# Mutations in an antibody Fv designed against a Flavobacteriaceae dihydroorotase

The target is a Flavobacteriaceae protein annotated as dihydroorotase, and the sequence used may represent a single domain. The site consists mainly of strands and adjoining loops, where small nonpolar side chains lie among charged ones.

Target sequence: MRNLLIIPIMLLLAFQVEAQNQTEPVRVGDVLVINQTKNQAFKSLDLPKANFIIKKGGIANYKSLNGKRVEVTAVETNDAGETTVKLQREDGSKFFRTHTTISANIDEALENGELIL

Starting Fv: VH: QVQLVESGGGVVRPGRSLRLSCAASGFTFSDYNMNWVRQAPGKGLEWVAYIRRDGNKKYYRDSVKGRFTISRDDSKNTLYLQMNSLRTEDTAVYYCARDPTLRSRLSNKGSDSDVWGLGTTVTVSS VL: DIVMTQSPLSLSVTPGEPASISCRSSQSRSDKFKSTNVDWYLQKPGHSPQLLIYLTSYRASGVPDRFSGSGSGTEYTLKISRVEAEDVGVYYCMQVRDYSFTFGQGTKLEIK

The predicted pose of the binder on its target:
């Protein structure tokens, strides 16, 4: 595919690099940072409900997620093309002192900035 | 050039120990998660152990858990596998393998592919 | 323990013809993540393994576009649109989930 035409060679190389960079998927083992934008509730993270956290003896403080490093442990893409990731704390601690994992829509999370590098 | 070189293999009797080393060069070793994978003679591939880039999370296949220890020394760019209480079923070629990082893939600067060494042979026989 | 089962275990192909290798995973018992993603590796005779496909369908850097991967749920397929002599070797699928890495048994591809 690359280097097919003389005139568009630089355009093809630039286009290929940009397209590759935009399409690179998140993989198991990748580390991301949770970022709470504008003090809003998280829209792309699938978090346990507060009553379940409290029932398990935890602390339902969702703002405490801000700045936490998380690691991808699973990736699943559904038939509609939506990709969900399973996340655990990089340091091995539990979310809210109760949950070892949470999940997120990774494409939405990266787009809206709720998960960042 | 990116390279992984394993060493420390040999022939030992069951119950003995060996320490494998994997020397890394041509990349920032501390940015990468690392693995050991083995292959018994005439058999398929078998995952052995994983260590996260910070060295604080380690995972093992069940058959080696408690006997093998993966470790890394980032100041020496070296991955290790300490193999204790060796058994005949541990006989294999042992490969060192590097996982790519998200940063490398997004920047188009690193590799979005794994990197493997050539392997080192461990033979456990009576 | 997740088991990855490959089919066929051996494949003999005329150069220029297509080849297809399938891989079936066992299901996770208690997880919302019902499907797995698979990586595909090629080990050429006398060489270390090399990654061909990751996350079911993404070609690794430098892999020719005649290799493609697909699948979902428990069924995954590697296709080679036109087999070349350099494609001989053993192909492995691998489940990549929850740091429980599991290879299939391998599929040996030979040229007729």
């Amino acid at each position: 595919m690359r280097n097919l035409l003389i005139i568009p060679i630089m355009l093809l190389l630039a286009f290929q690099v940009e397209a590759q960079n935009q399409t690179e998927p998140v993989r198991v083992g990748d580390v991301l940072v949770i970022n709470q934008t504008k003090n809003q509730a998280f829209k792309s993270l699938d978090l346990p409900k507060a009553n379940f956290i409290i029932k398990k003896g935890g602390i339902a403080n969702y703002k405490s997620l801000n700045g936490k490093r998380v690691e991808v442990t699973a990736v699943e893409t559904n038939d509609a093309g939506e990709t969900t990731v399973k996340l655990q704390r990089e340091d091995g601690s539990k979310f809210f002192r109760t949950h070892t994992t949470i999940s997120a829509n990774i494409d939405e999370a990266l787009e809206n900035g709720e998960l960042i590098l | 050039q990116v390279q992984l070189v394993e060493s420390g293999g040999g022939v030992v009797r069951p119950g003995r120990s060996l320490r494998l080393s994997c020397a890394a060069s041509g990349f920032t070793f501390s940015d990468y998660n690392m693995n050991w994978v083995r292959q018994a003679p005439g058999k398929g591939l078998e995952w052995v152990a994983y260590i996260r880039r910070d060295g604080n999370k380690k995972y093992y296949r069940d058959s080696v858990k408690g006997r093998f220890t993966i470790s890394r020394d980032d100041s020496k760019n070296t991955l290790y596998l300490q193999m204790n209480s060796l058994r005949t079923e541990d006989t294999a070629v042992y490969y060192c393998a590097r996982d790519p990082t998200l940063r490398s893939r997004l920047s188009n600067k690193g590799s979005d592919s794994d990197v493997w060494g050539l392997g080192t042979t461990v033979t456990v026989s009576s | 323990d997740i088991v990855m089962t490959q089919s066929p275990l051996s494949l003999s192909v005329t150069p220029g013809e297509p080849a297809s290798i399938s891989c079936r995973s066992s299901q996770s018992r208690s997880d919302k993540f019902k499907s797995t993603n698979v990586d595909w590796y090629l080990q050429k005779p006398g060489h270390s393994p090399q990654l061909l496909i990751y996350l079911t369908s993404y070609r690794a850097s430098g892999v020719p576009d005649r290799f493609s991967g697909s699948g979902s749920g428990t069924e995954y397929t590697l296709k080679i649109s036109r087999v070349e002599a350099e494609d001989v070797g053993v192909y492995y699928c691998m489940q990549v989930r929850d740091y429980s890495f599991t290879f299939g048994q391998g599929t040996k591809l030979e040229i007729k």

Binder residues carry the prefix HC (heavy chain) or LC (light chain), and unprefixed residues belong to the target. Numbering is sequential along each chain and follows no antibody scheme. All structures and effects are computed, and none has been confirmed by experiment. Each trial is compared with the baseline, the best design up to that point.

## Trial 1: LC N37S + LC Y54W

LC Asn37 in CDR-L1 hydrogen-bonds to the Val75 backbone. The framework residue LC Tyr54 hydrogen-bonds to Glu24 and rests against Pro25 and Arg27. Predicted affinity is essentially unchanged, and the baseline stays.

In a shifted pose, LC Ser37 contacts Val75 and bonds to it backbone to backbone, while LC Trp54 keeps the packing but loses the Glu24 bond. HC Asp99 gains a salt bridge to Arg27, so gains and losses may cancel.

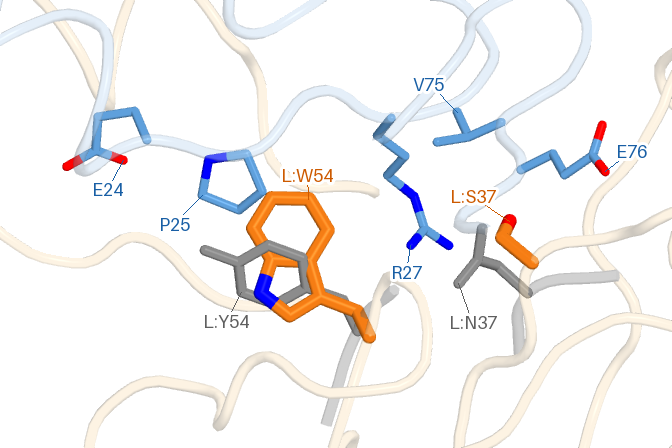
LC Y54W and LC N37S near Glu24, Pro25, Arg27 and Val75, with old side chains gray, new ones orange and target residues blue. Here and below, any dashes link polar atoms that lie close in one sampled model; the text goes by what most predictions agree on, which may be fewer bonds.

## Trial 2: LC Y99F

LC Tyr99 in CDR-L3 lies against Val28, Gly29 and Glu71 and hydrogen-bonds to Glu71. Removing its hydroxyl is predicted to boost binding, and the mutation is carried forward.

LC Phe99 keeps the packing and also reaches Thr73. The ring's fit probably matters more than the hydrogen bond.

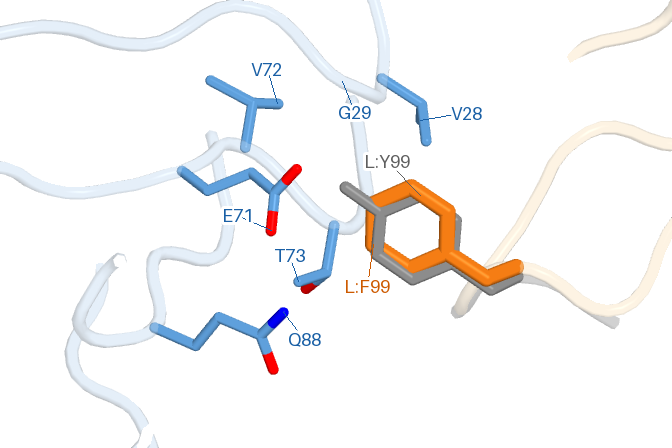
LC Y99F beside Val28, Gly29, Glu71 and Thr73.

## Trial 3: HC Y59H + LC K34H

In the baseline, HC Tyr59 in CDR-H2 hydrogen-bonds to Gln88, and LC Lys34 in CDR-L1 bonds through its backbone to Glu76. Predicted affinity is lower, so neither mutation is kept.

LC His34 preserves the backbone bond, but HC His59 makes no steady contact. A new salt bridge from HC Lys57 to Glu71 apparently fails to offset the loss of the Gln88 bond, the positive charge near Glu76, or both.

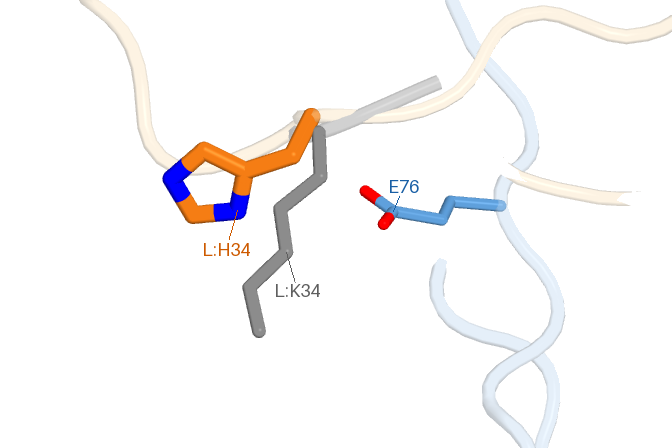
LC K34H next to Glu76.

## Trial 4: LC K32L + LC L55E

LC Lys32 in CDR-L1 forms a salt bridge with Asp46 and a hydrogen bond with Ser103. LC Leu55 in CDR-L2 sits against Pro25, Arg27 and Val75. Predicted affinity decreases sharply, and the pair is dropped.

The variant cannot be placed reliably on the target. Putting a carboxylate on a largely nonpolar patch is a plausible cause, although neither mutation is tested alone.

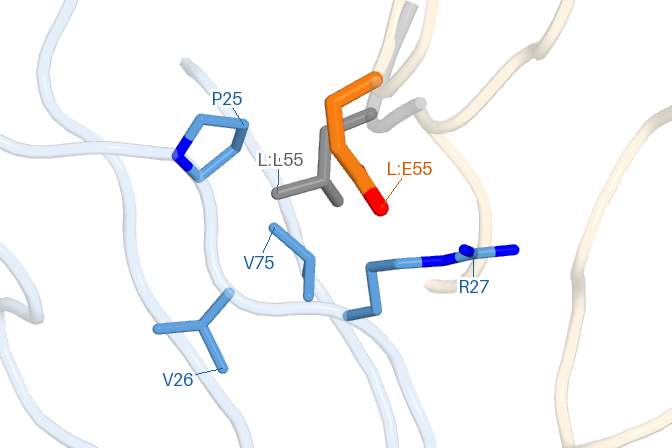
LC L55E with Pro25, Arg27 and Val75.

## Trial 5: HC D31E + LC F99Y

HC Asp31 in CDR-H1 has no steady target contact, while LC Phe99 touches Val28, Gly29, Glu71 and Thr73. The pair is predicted to diminish binding greatly and is discarded.

No dependable pose emerges. The restored hydroxyl probably contributes, but the starting design accommodates it, so HC D31E may share responsibility.

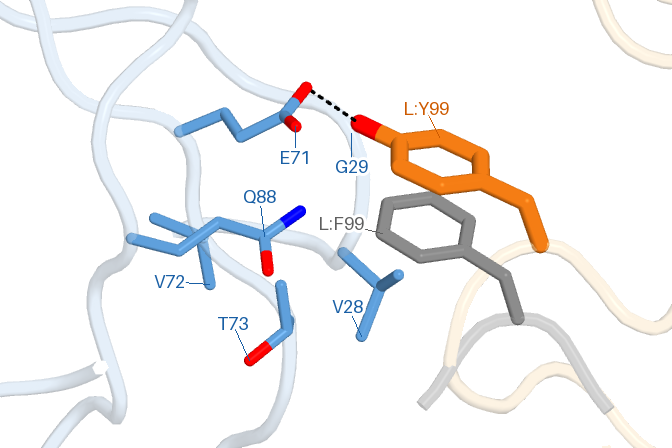
LC F99Y among Val28, Gly29, Glu71 and Thr73.

## Trial 6: LC Y58H + LC F99Y

The same reversion now accompanies a mutation of LC Tyr58, a CDR-L2 residue resting on Pro25. Predicted affinity is far lower, and the baseline stands.

The pose is again uncertain. Beyond the cost of the reversion, a smaller, more polar histidine may cover the proline poorly.

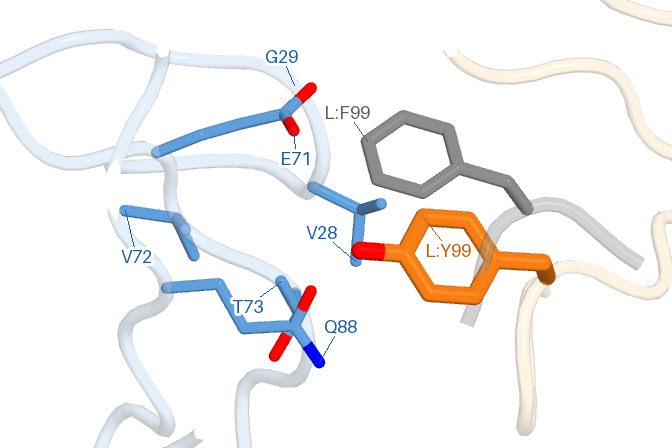
LC F99Y facing Val28, Gly29, Glu71 and Thr73.

## Trial 7: LC R97L

LC Arg97 in CDR-L3 lies near the like charge of Lys86. With leucine here, predicted affinity decreases steeply, and the arginine stays.

Relieving that repulsion might seem helpful, but the variant has no reliable pose, and the contacts do not explain the loss.

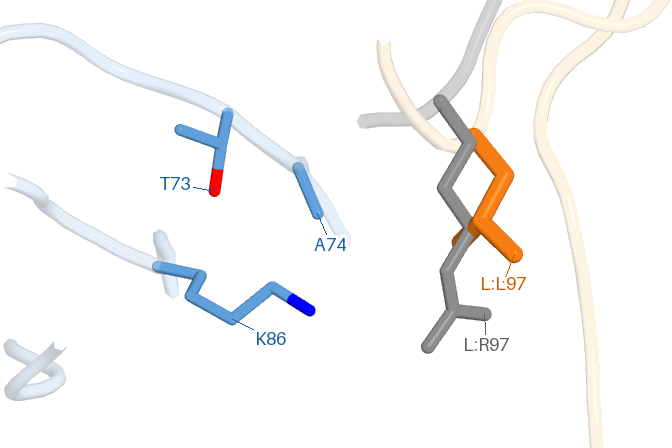
LC R97L laid onto the baseline pose, near Thr73, Ala74 and Lys86.

## Trial 8: HC R52Y

HC Arg52 in CDR-H2 forms a salt bridge with Glu71, lies against Glu90 and hydrogen-bonds to the Glu90 backbone. Tyrosine is predicted to diminish binding severely and is not adopted.

The complex cannot be modelled with confidence. A neutral ring probably cannot replace a positive group between two glutamates.

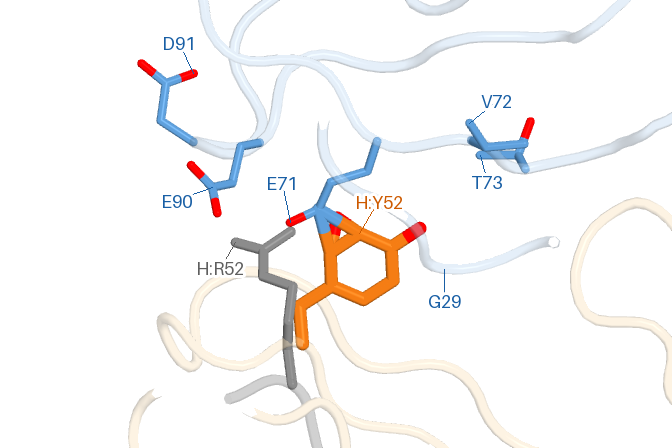
HC R52Y near Glu71 and Glu90.

## Trial 9: HC Y59T + LC V96S

HC Tyr59 bonds to Gln88, and LC Val96 in CDR-L3 contacts Val28. Predicted affinity decreases, leaving the baseline in place.

HC Thr59 has no steady contact, and LC Ser96 only grazes Val28. The pose shifts, adding bonds to Glu71, Val75 and Thr77 but breaking the CDR-L1 salt bridges to Lys86 and Asp46. Either mutation could be responsible.

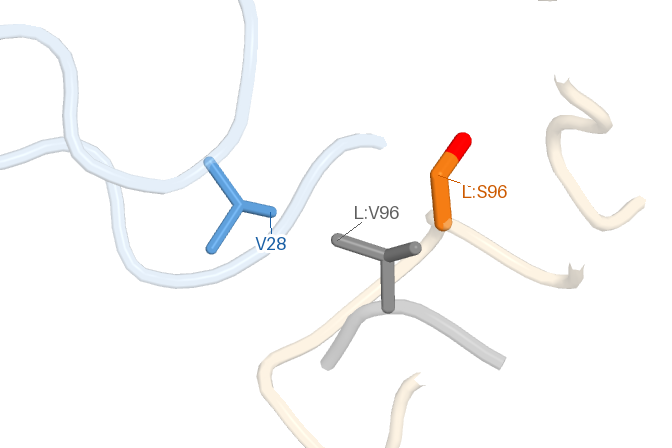
LC V96S beside Val28.

## Trial 10: HC Y59N

HC Tyr59, the partner of Gln88, is here mutated alone. Predicted affinity is much lower, and the tyrosine is retained.

No trustworthy pose results. Asparagine can form hydrogen bonds, so the tyrosine's reach or aromatic bulk is probably what counts.

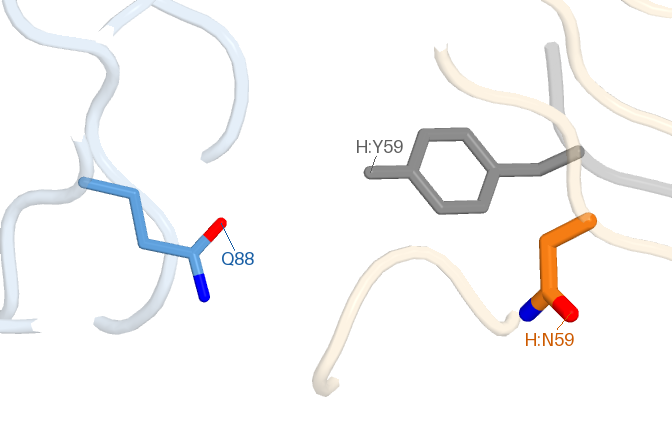
HC Y59N with Gln88.

## Trial 11: LC K32S + LC V38P

LC Lys32 engages Asp46 and Ser103, whereas LC Val38, also in CDR-L1, has no steady target contact. Predicted affinity increases greatly, and this variant becomes the baseline.

LC Ser32 just brushes Glu76, and LC Pro38 makes no steady contact. LC Asn37 moves its hydrogen bond from the Val75 backbone to that of Thr77, and LC Arg97 leaves Lys86 to rest on Ala74. The benefit therefore seems indirect, perhaps from a reshaped loop, and cannot be assigned to either mutation.

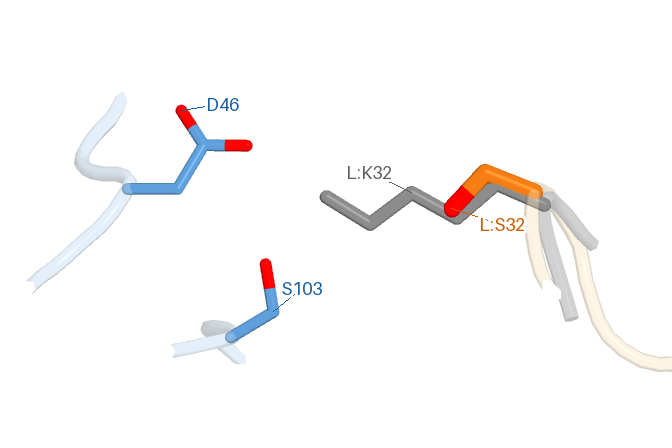
LC K32S with Asp46 and Ser103.

## Trial 12: HC K57R + LC S32K

HC Lys57 in CDR-H2 has no steady contact, and LC Ser32 lightly touches Glu76. Predicted affinity stays about level, so the baseline is kept.

HC Arg57 hydrogen-bonds to Gln88 and the Arg89 backbone, and LC Lys32 regains Asp46, while LC Phe33 loses Val75. Tolerance of the lysine hints that LC Pro38 underlies the preceding gain, though HC Arg57 could mask a cost.

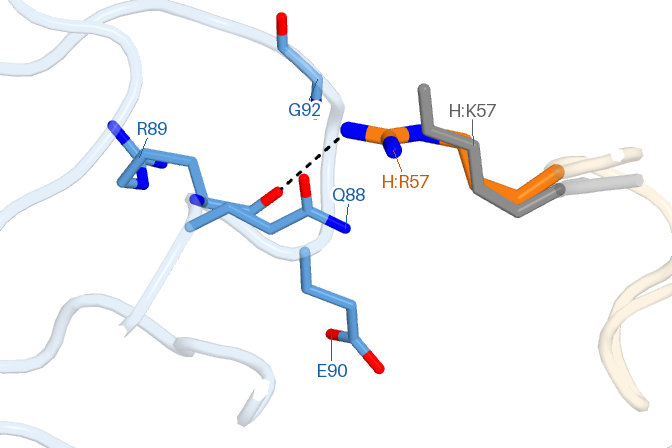
HC K57R near Gln88, Arg89 and Glu90.

## Trial 13: LC R97L

This mutation recurs on a baseline in which LC Arg97 contacts Ala74. Predicted affinity is lower, and leucine is again set aside.

LC Leu97 still touches Ala74, but the bond from LC Asn37 to Thr77 disappears. Losses in both backgrounds suggest that arginine helps organize the neighboring loops.

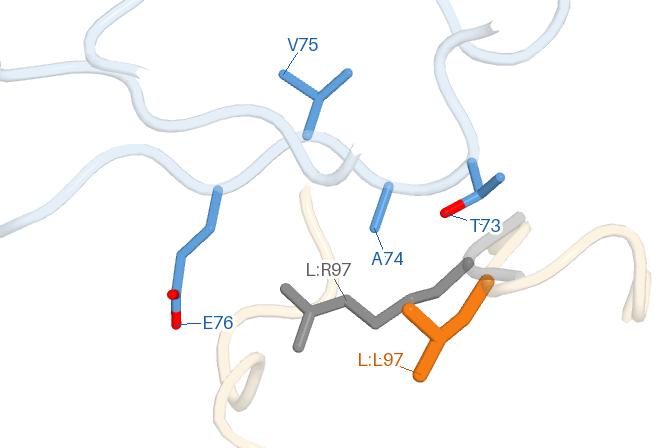
LC R97L beside Thr73, Ala74, Val75 and Glu76.

## Trial 14: HC Y59D + LC V96A

HC Tyr59 now only grazes Gln88, and LC Val96 makes marginal contact with Val28 and Thr73. The mutations are predicted to diminish binding strongly and are not kept.

LC Ala96 sits against Val28, HC Asp59 has no steady contact, and CDR-L1 loses hydrogen bonds to Glu76 and Thr77. The result matches the other replacements of HC Tyr59, although the alanine may contribute.

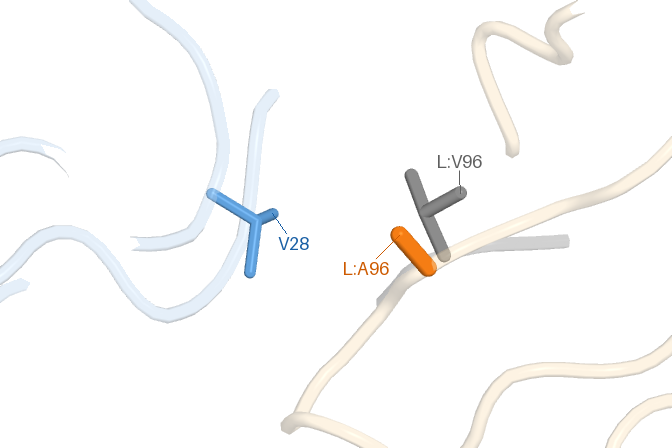
LC V96A next to Val28.

## Trial 15: LC K34D

LC Lys34 bonds to Glu76 through its backbone. With the charge reversed, predicted affinity is far lower, and the lysine remains.

LC Asp34 keeps the bond but places a negative charge close to Glu76, making repulsion the likely cause.

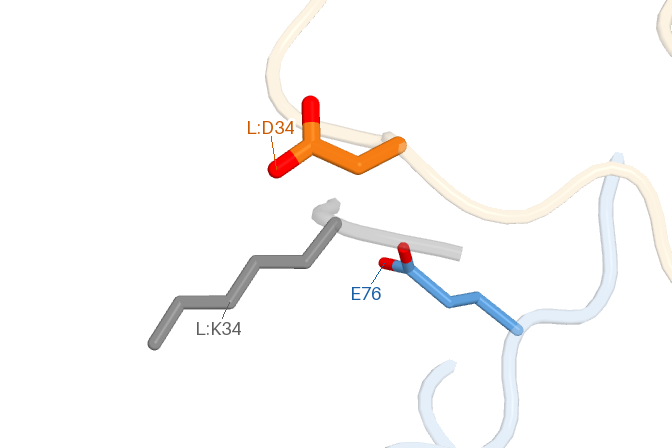
LC K34D beside Glu76.

## The final design and what the target favors

The best design comes from trial 11 and carries LC K32S + LC V38P + LC Y99F. Its predicted affinity is far higher than that of the starting Fv, and its interface is modelled with moderate confidence.

Final Fv: VH: QVQLVESGGGVVRPGRSLRLSCAASGFTFSDYNMNWVRQAPGKGLEWVAYIRRDGNKKYYRDSVKGRFTISRDDSKNTLYLQMNSLRTEDTAVYYCARDPTLRSRLSNKGSDSDVWGLGTTVTVSS VL: DIVMTQSPLSLSVTPGEPASISCRSSQSRSDSFKSTNPDWYLQKPGHSPQLLIYLTSYRASGVPDRFSGSGSGTEYTLKISRVEAEDVGVYYCMQVRDFSFTFGQGTKLEIK

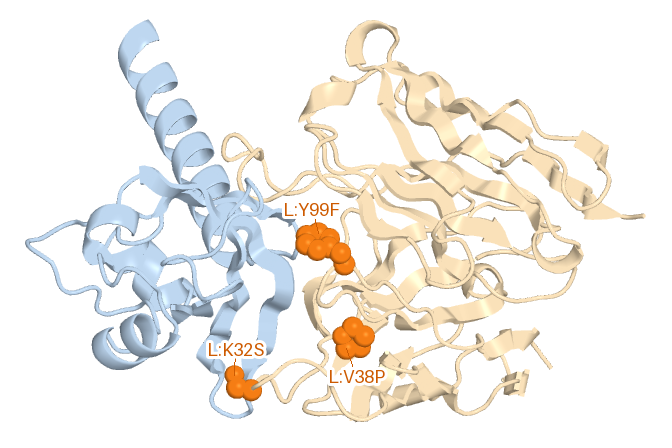
The final complex, with the target pale blue, the binder pale orange and side chains that differ from the start as orange spheres.

The predictions favor nonpolar packing flanked by complementary charge. Phenylalanine is preferred to tyrosine at LC 99, over Val28, Gly29, Glu71 and Thr73. LC Tyr54, LC Leu55 and LC Tyr58 cover Pro25, where aromatic or aliphatic side chains appear suitable, although the evidence comes from paired mutations. The acidic patches favor HC Arg52 at Glu71 and Glu90, and LC Lys34 near Glu76. Other modelled contacts remain untested, including LC Phe33 across the strands, LC Asp98 with Lys86, and CDR-H3 with Glu24 and Asp30.

The predictions also favor retaining HC Tyr59 and LC Arg97 despite their modest contacts, along with the CDR-L1 loop that contains LC Pro38. The salt bridge to Asp46 appears dispensable. They disfavor an acidic residue at LC 34 and possibly LC 55, tyrosine at HC 52, leucine at LC 97, and smaller polar side chains at HC 59.